Researcher: The target is a putative Fis-like DNA-binding protein from Gammaproteobacteria: MNGKLLKVHTKDALDNYFDNLNGQKPGDLYSLVLGQVEEPLFKVVMNYTNGNQSRASQILGINRGTLRKKLKTYSITS

The starting binder is: SSEVLEKLLEKMIAAILLMKSGLRALIRIVEEARENGEDEEETDKKMREAVEGIKIGEESFKAFHEAFLRAAEEEEEEEEEEEEEN

The two are predicted to dock like this:
Amino acid sequence: MNGKLLKVHTKDALDNYFDNLNGQKPGDLYSLVLGQVEEPLFKVVMNYTNGNQSRASQILGINRGTLRKKLKTYSITS
Amino acid sequence: SSEVLEKLLEKMIAAILLMKSGLRALIRIVEEARENGEDEEETDKKMREAVEGIKIGEESFKAFHEAFLRAAEEEEEEEEEEEEEN
């Protein structure tokens, strides 16, 4: 898949997201977009490390407390 | 104006694309390591590099989104002032 086609699909998705906000504040966009990227990121890294939070935190470049908060936010089980 | 908001939206989209590209790289790194038996330390290094790219995209998205919110607030304030004058 080339980057030009990917760019078009992402733009369409973001435009569709704005259309569906129905007057909600744009601040909610940040949380939703970040969640769509961060949740799979944490899932992939946690799966790769077989649940080892110390190693996952090193790969992610965040401290363990931040990792635990993010895992709770996305309901990724320990 | 709306041109500023459109430009900021384009930058936000570019940041999302960067983050998604980094996520695909992470998935590919794990798949290749499992298929080729790559050393764990080498795989961890590749994973950290891909994560760093995603973090740059996150920082960029945050910055452009904050700028978007400020610009949108300024347009709302300008519209309110015009309505009060009319």

Modeller: Every structure and binding outcome here is computed rather than measured.

Researcher: The first variant makes the binder swaps I16V and L26Y. I16 rests on target V33, while L26 only grazes target L41 and V44. What happens?

Modeller: A large predicted loss, and the binder can no longer be placed with confidence. Valine may be too short, or tyrosine too bulky, but their effects cannot be separated. The starting design remains the incumbent, the best so far and the base for the next variant.

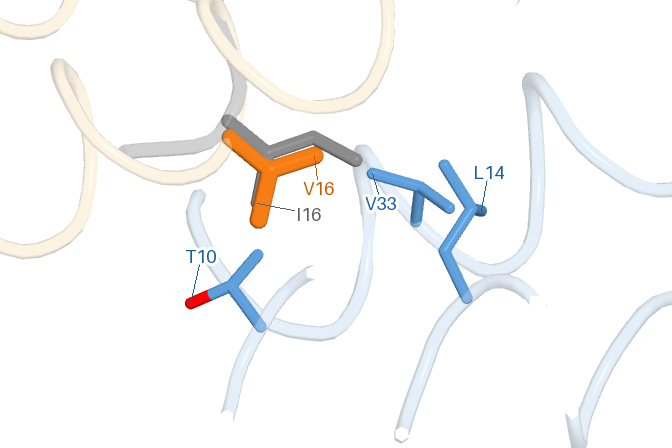
Binder I16V overlaid on the incumbent's pose, with the old side chain gray, the new one orange, and target T10, L14 and V33 blue. Here and below, any dashes link polar atoms that lie close in one sampled model; the text goes by what most predictions agree on, which may be fewer bonds.

Researcher: What about R24W, R34K and F61K? R24 has no stable partner, R34 hydrogen-bonds to target N47, and F61 lies against target Y30 and V33.

Modeller: Predicted affinity is far lower, with no reliable binding arrangement. Putting a charge where an aromatic ring covers a hydrophobic patch is a plausible cause, though the other swaps may contribute.

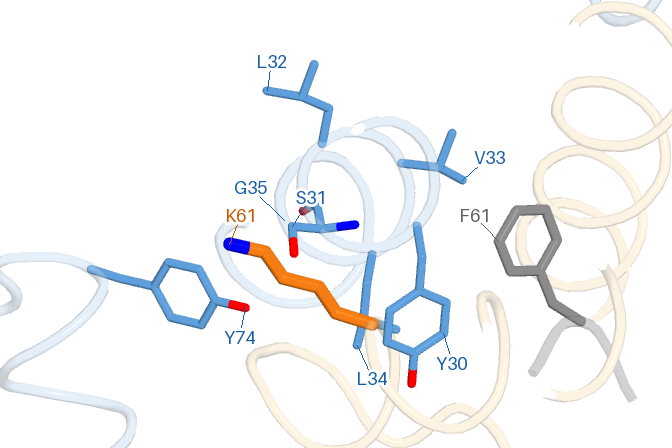
Binder F61K overlaid on the incumbent's pose, near target Y30, V33 and L34.

Researcher: Next are D44E and E76A in helix 2. D44 touches and hydrogen-bonds to target Y48 and forms a salt bridge with target R55. E76 makes no lasting contact.

Modeller: The modelled interface improves, and this becomes the incumbent. E44 gives up the hydrogen bond but keeps the salt bridge and packs against target Y48 and I59. Binder L26 also gains target V44, and binder M47 gains target I59. Since A76 stays out of contact, glutamate's longer reach is the likelier explanation, although it is not tested alone.

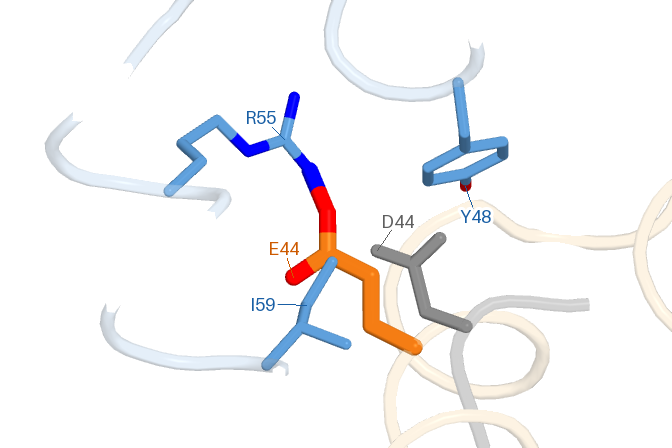
Binder D44E with target Y48, R55 and I59.

Researcher: And I54S with F61I? I54 sits on target L41, and F61 now spans target L29, Y30 and V33.

Modeller: The pair is predicted to be very harmful, leaving no dependable pose. Both swaps shrink hydrophobic side chains, which probably leaves too little to cover this nonpolar stretch of the target.

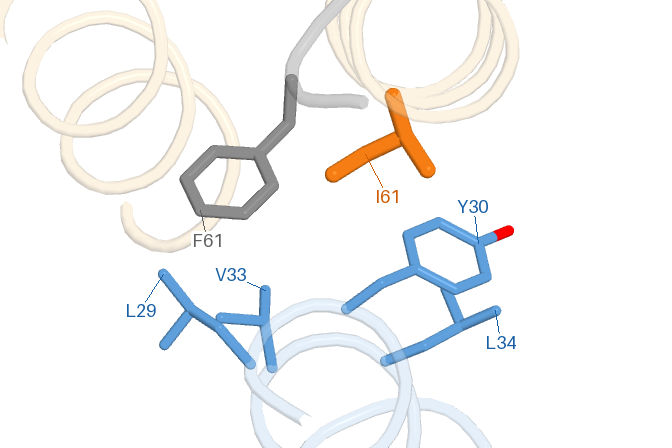
Binder F61I with target L29, Y30, V33 and L34.

Researcher: How do I13L, K20D and K55F fare? I13 touches target K11 and L14, K20 touches target L6, and K55 hydrogen-bonds to the target backbone at L60 and G61.

Modeller: They bring a predicted gain, and all three carry forward. L13 moves onto target T10, D20 has no regular partner, and F55 trades the hydrogen bonds for packing against target L41. Binder H65 and L69 also engage target P26, and binder E58 meets target E38. Extra hydrophobic cover from F55 may help, but the credit belongs to the set.

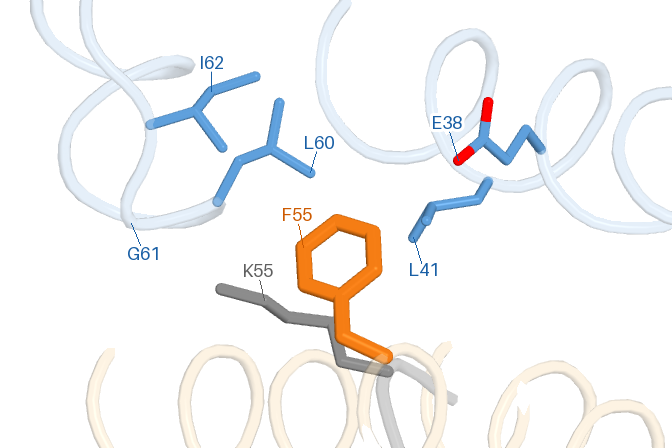
Binder K55F with target E38, L41, L60, G61 and I62.

Researcher: Take E40I and T43M. E40 forms a salt bridge with target R55, and T43 leans on target Y48.

Modeller: The modelled interface deteriorates sharply. M43 still reaches target Y48, but I40 loses the salt bridge, the binder shifts, and its E58 no longer packs against target E38. The charge pair may help position the binder, though methionine's bulk could also displace it.

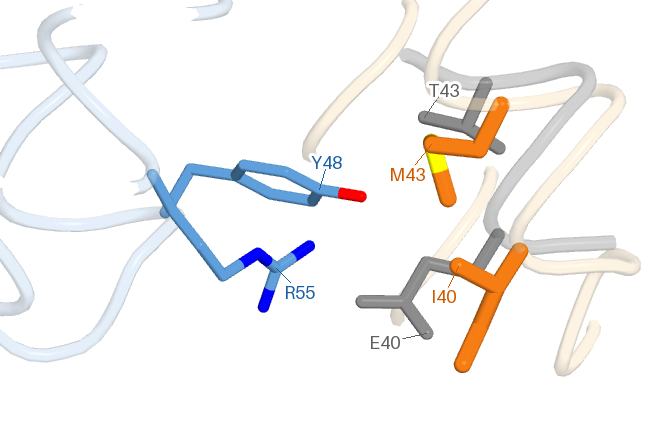
Binder E40I and T43M with target Y48 and R55.

Researcher: What of L9S, L17D and E58L? L9 contacts target L14 and F18, L17 has no stable partner, and E58 lies against target L34 and the like-charged E38.

Modeller: Predicted affinity is about the same, so the incumbent stays. S9 only brushes its old partners, D17 forms a salt bridge with target K7, and L58 rests on target Y30 and L34. The new bridge and the relief of repulsion may offset the lost packing.

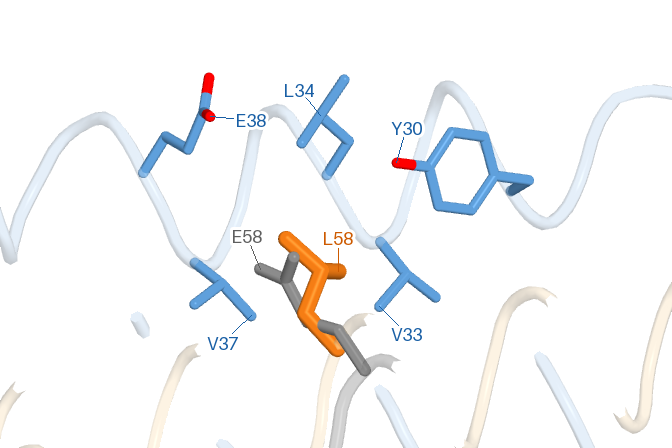
Binder E58L with target Y30, L34 and E38.

Researcher: Now L17D comes with L69V and E73P. Of the old residues, only L69 consistently touches the target, at P26.

Modeller: This is level by the score and is not kept. D17 again pairs with target K7, while V69 and P73 make no steady contact. Proline usually disrupts a helix, but position 73 may lie far enough beyond the interface to tolerate it.

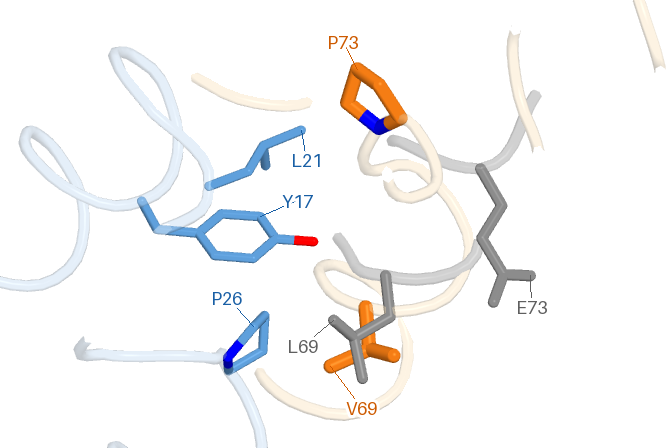
Binder L69V and E73P with target Y17, L21 and P26.

Researcher: What do R34K and I54V do? R34 hydrogen-bonds to target N47, and I54 contacts target L41.

Modeller: They are predicted to be harmless, without displacing the incumbent. K34 scarcely reaches target N47, so that hydrogen bond seems dispensable. V54 still covers target L41, joined by binder L26, suggesting that a smaller hydrophobic residue suffices here.

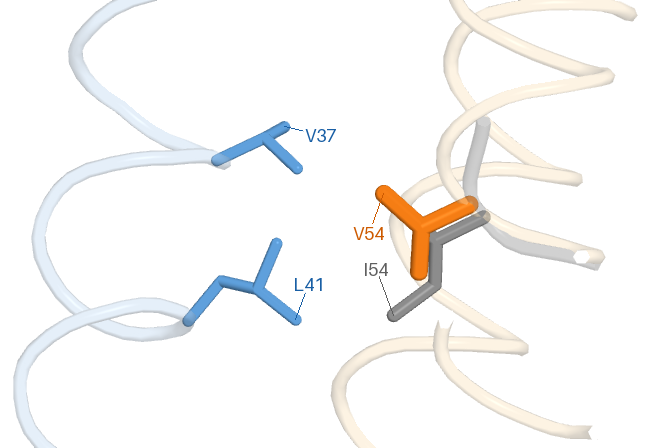
Binder I54V with target V37 and L41.

Researcher: Consider I16H, L23M and H65W. I16 touches target V33, and L23 touches target P40 and L41. H65 lies on target L29 and Y30 and hydrogen-bonds to the backbone of target P26.

Modeller: That variant is far inferior by the score, and its placement is uncertain. It puts a polar ring at a hydrophobic contact and reshapes two other packed side chains. Any of these could spoil the fit.

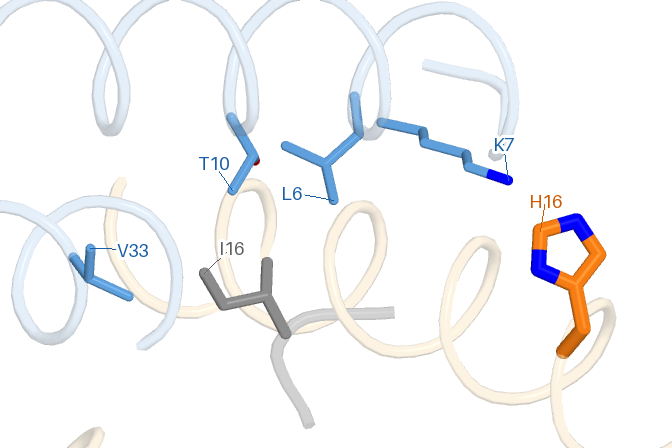
Binder I16H overlaid on the incumbent's pose, near target L6, K7, T10 and V33.

Researcher: And L17D with K62R? L17 lacks a regular partner, and K62 rests on target Y30.

Modeller: There is no clear predicted gain or loss, so neither is adopted. D17 bridges to target K7, and R62 keeps target Y30. Meanwhile binder I16 leaves target V33 and binder H65 loses its backbone hydrogen bond, which may cancel any benefit.

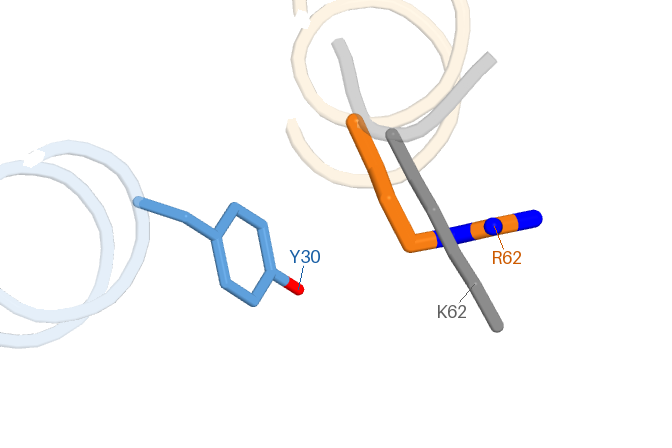
Binder K62R with target Y30.

Researcher: What about L17W and D20N, where neither old residue has a steady target contact?

Modeller: Predicted affinity is lower. W17 finds no partner, and N20 only skims target V37. The contacts do not explain this loss.

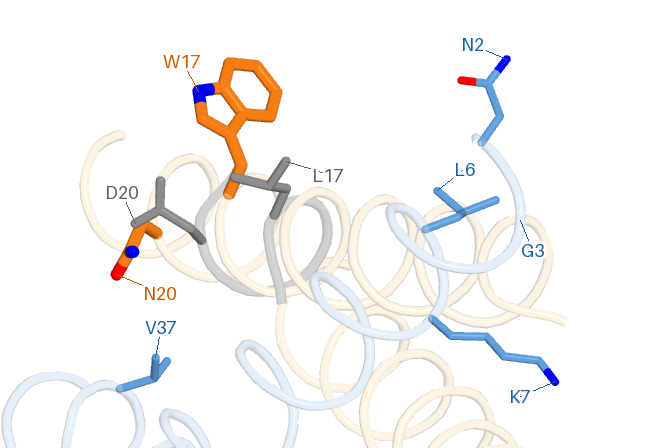
Binder L17W and D20N with target L6, K7 and V37.

Researcher: Next come I16T and F55V. I16 sits on target V33, and F55 on target L41.

Modeller: The pair is predicted to be harmful. T16 settles on target T10, which binder L13 lets go, and V55 has no lasting contact. Both replacements are smaller and probably fall short of the hydrophobic surfaces their predecessors cover.

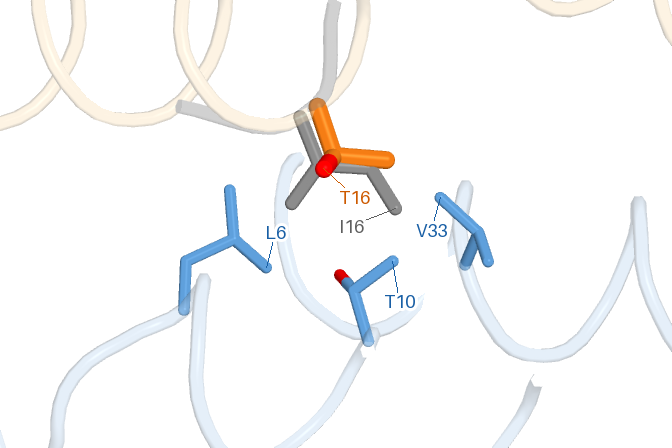
Binder I16T with target L6, T10 and V33.

Researcher: How about L9A, F61P and K62Y? L9 contacts target L14 and F18, F61 covers target L29, Y30 and V33, and K62 also touches target Y30.

Modeller: A large predicted loss follows, and the binder changes position. A9 keeps only target F18, P61 touches target L34 and makes a backbone hydrogen bond to target Y30, and Y62 hydrogen-bonds to target E38. Farther off, binder R34 and I54 lose their partners. Proline removes the aromatic ring and may distort helix 2 within the interface, which the new hydrogen bonds apparently cannot make up for. The other swaps may share the blame.

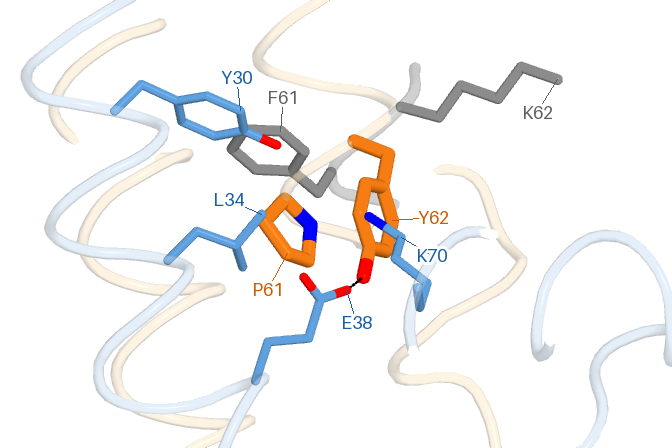
Binder F61P and K62Y with target Y30, L34, E38 and K70, the old binder overlaid on the new pose.

Researcher: Take K62R, L69V and E85N. K62 touches target Y30, L69 touches target P26, and E85 has no stable partner.

Modeller: The modelled interface holds steady, as does the incumbent. R62 and V69 keep the same partners, and N85 remains free. The two conservative swaps seem to preserve what those contacts need.

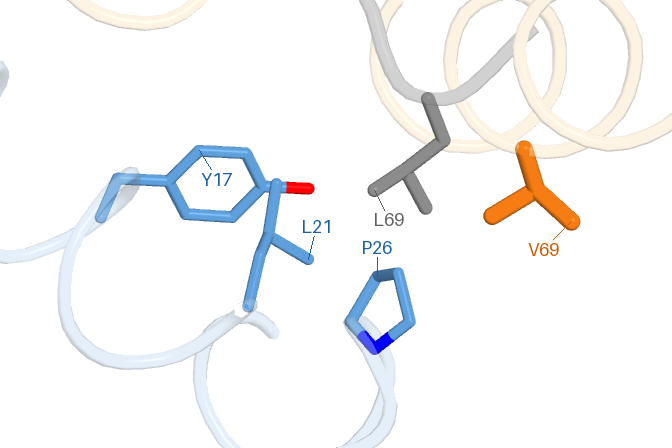
Binder L69V with target Y17, L21 and P26.

Researcher: What happens with L13F and D20P? L13 rests on target T10, while D20 makes no consistent contact.

Modeller: Predicted affinity is much lower, and no trustworthy pose emerges. Proline in the middle of helix 1 could bend a segment that carries many contacts, or phenylalanine could crowd the target.

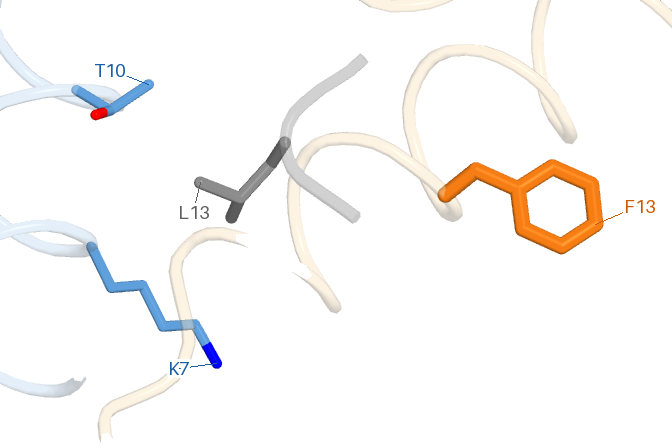
Binder L13F overlaid on the incumbent's pose, near target K7 and T10.

Researcher: And I27E with D39E? I27 now only grazes target V44, and D39, in the binder's loop, has no regular partner.

Modeller: They are predicted to be harmless but are not carried forward. E27 still grazes target V44, E39 stays free, and binder L13 slides from target T10 to L14. Position 27 is probably peripheral enough to accept a charge.

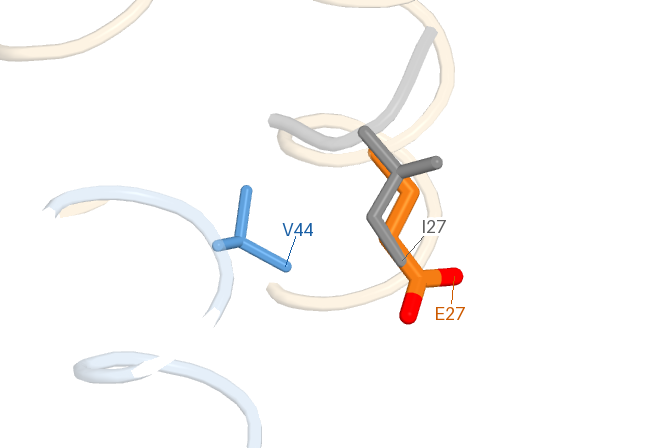
Binder I27E with target V44.

Researcher: What of L69V, E73P and E80A? L69 contacts target P26, and neither glutamate has a lasting partner.

Modeller: Predicted affinity is essentially unchanged, and the incumbent stands. V69 just brushes target P26, while P73 and A80 stay out of contact. This end of helix 2 again appears to contribute little.

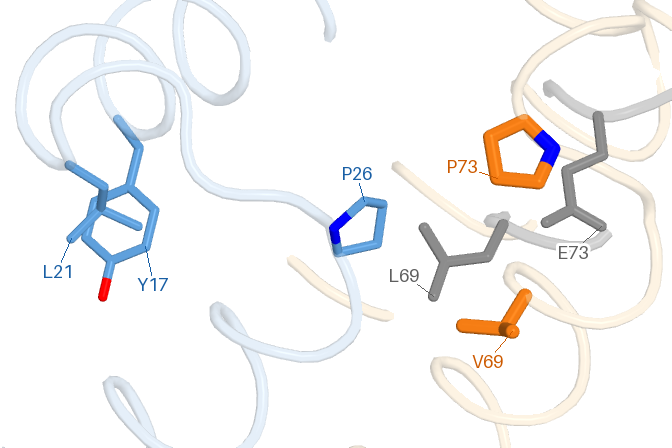
Binder L69V and E73P with target Y17, L21 and P26.

Researcher: Consider E58Q, F61Y and F68A. E58 lies against target L34 and E38, F61 against target L29, Y30 and V33, and F68 against target F18.

Modeller: The variant is inferior by the score. Q58 replaces the charge repulsion with a hydrogen bond to target E38, Y61 covers target Y30, V33 and L34, and A68 hardly reaches target F18. Binder M12 and H65 also pick up target Y17. Losing the ring at 68, or adding a hydroxyl at 61, may outweigh those new contacts.

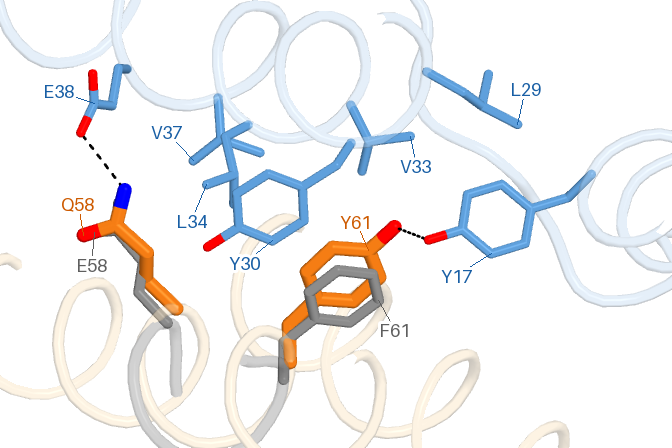
Binder F61Y and E58Q with target L29, Y30, V33, L34 and E38.

Researcher: Which design is best overall?

Modeller: The one carrying I13L, K20D, D44E, K55F and E76A. It is superior to the start by the score, and its interface is predicted with confidence: SSEVLEKLLEKMLAAILLMDSGLRALIRIVEEARENGEDEEETEKKMREAVEGIFIGEESFKAFHEAFLRAAEEEAEEEEEEEEEN

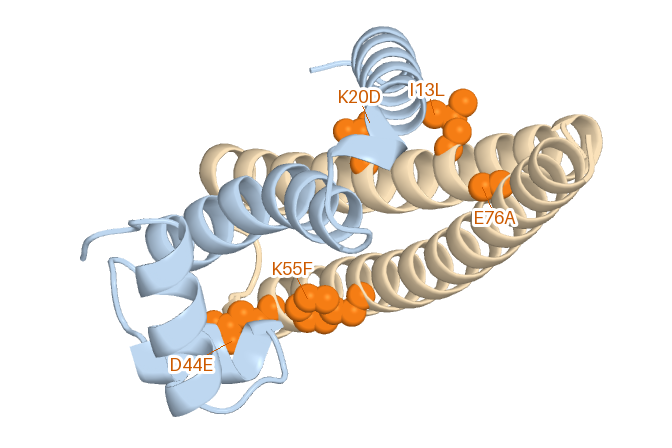
The whole final complex, with the target pale blue, the binder pale orange, and side chains that differ from the start as orange spheres.

Researcher: What does this target want from a binder?

Modeller: The predictions favor a long hydrophobic face built from two helices. On binder helix 1, that means aliphatic side chains: L13 on target T10, I16 on target V33, M19 on target V37, and L23 on target P40 and L41. On helix 2, they favor F55 with isoleucine or valine at 54 around target L41, F61 over target L29, Y30 and V33, and F68 against target F18. Every variant altering binder I16 or F61 brings a predicted loss, though always alongside other swaps.

Near the binder's loop, they favor acidic side chains at 40 and 44 to pair with target R55, with glutamate at 44 also reaching target Y48 and I59. Binder positions 27, 34, 62 and 69 and the tail tolerate some change, and variants adding a salt bridge to target K7 show no net predicted gain.

The predictions argue against making the central hydrophobic contacts polar or much smaller, removing the charge at binder position 40, and placing proline within the stretches of helix that run along the target.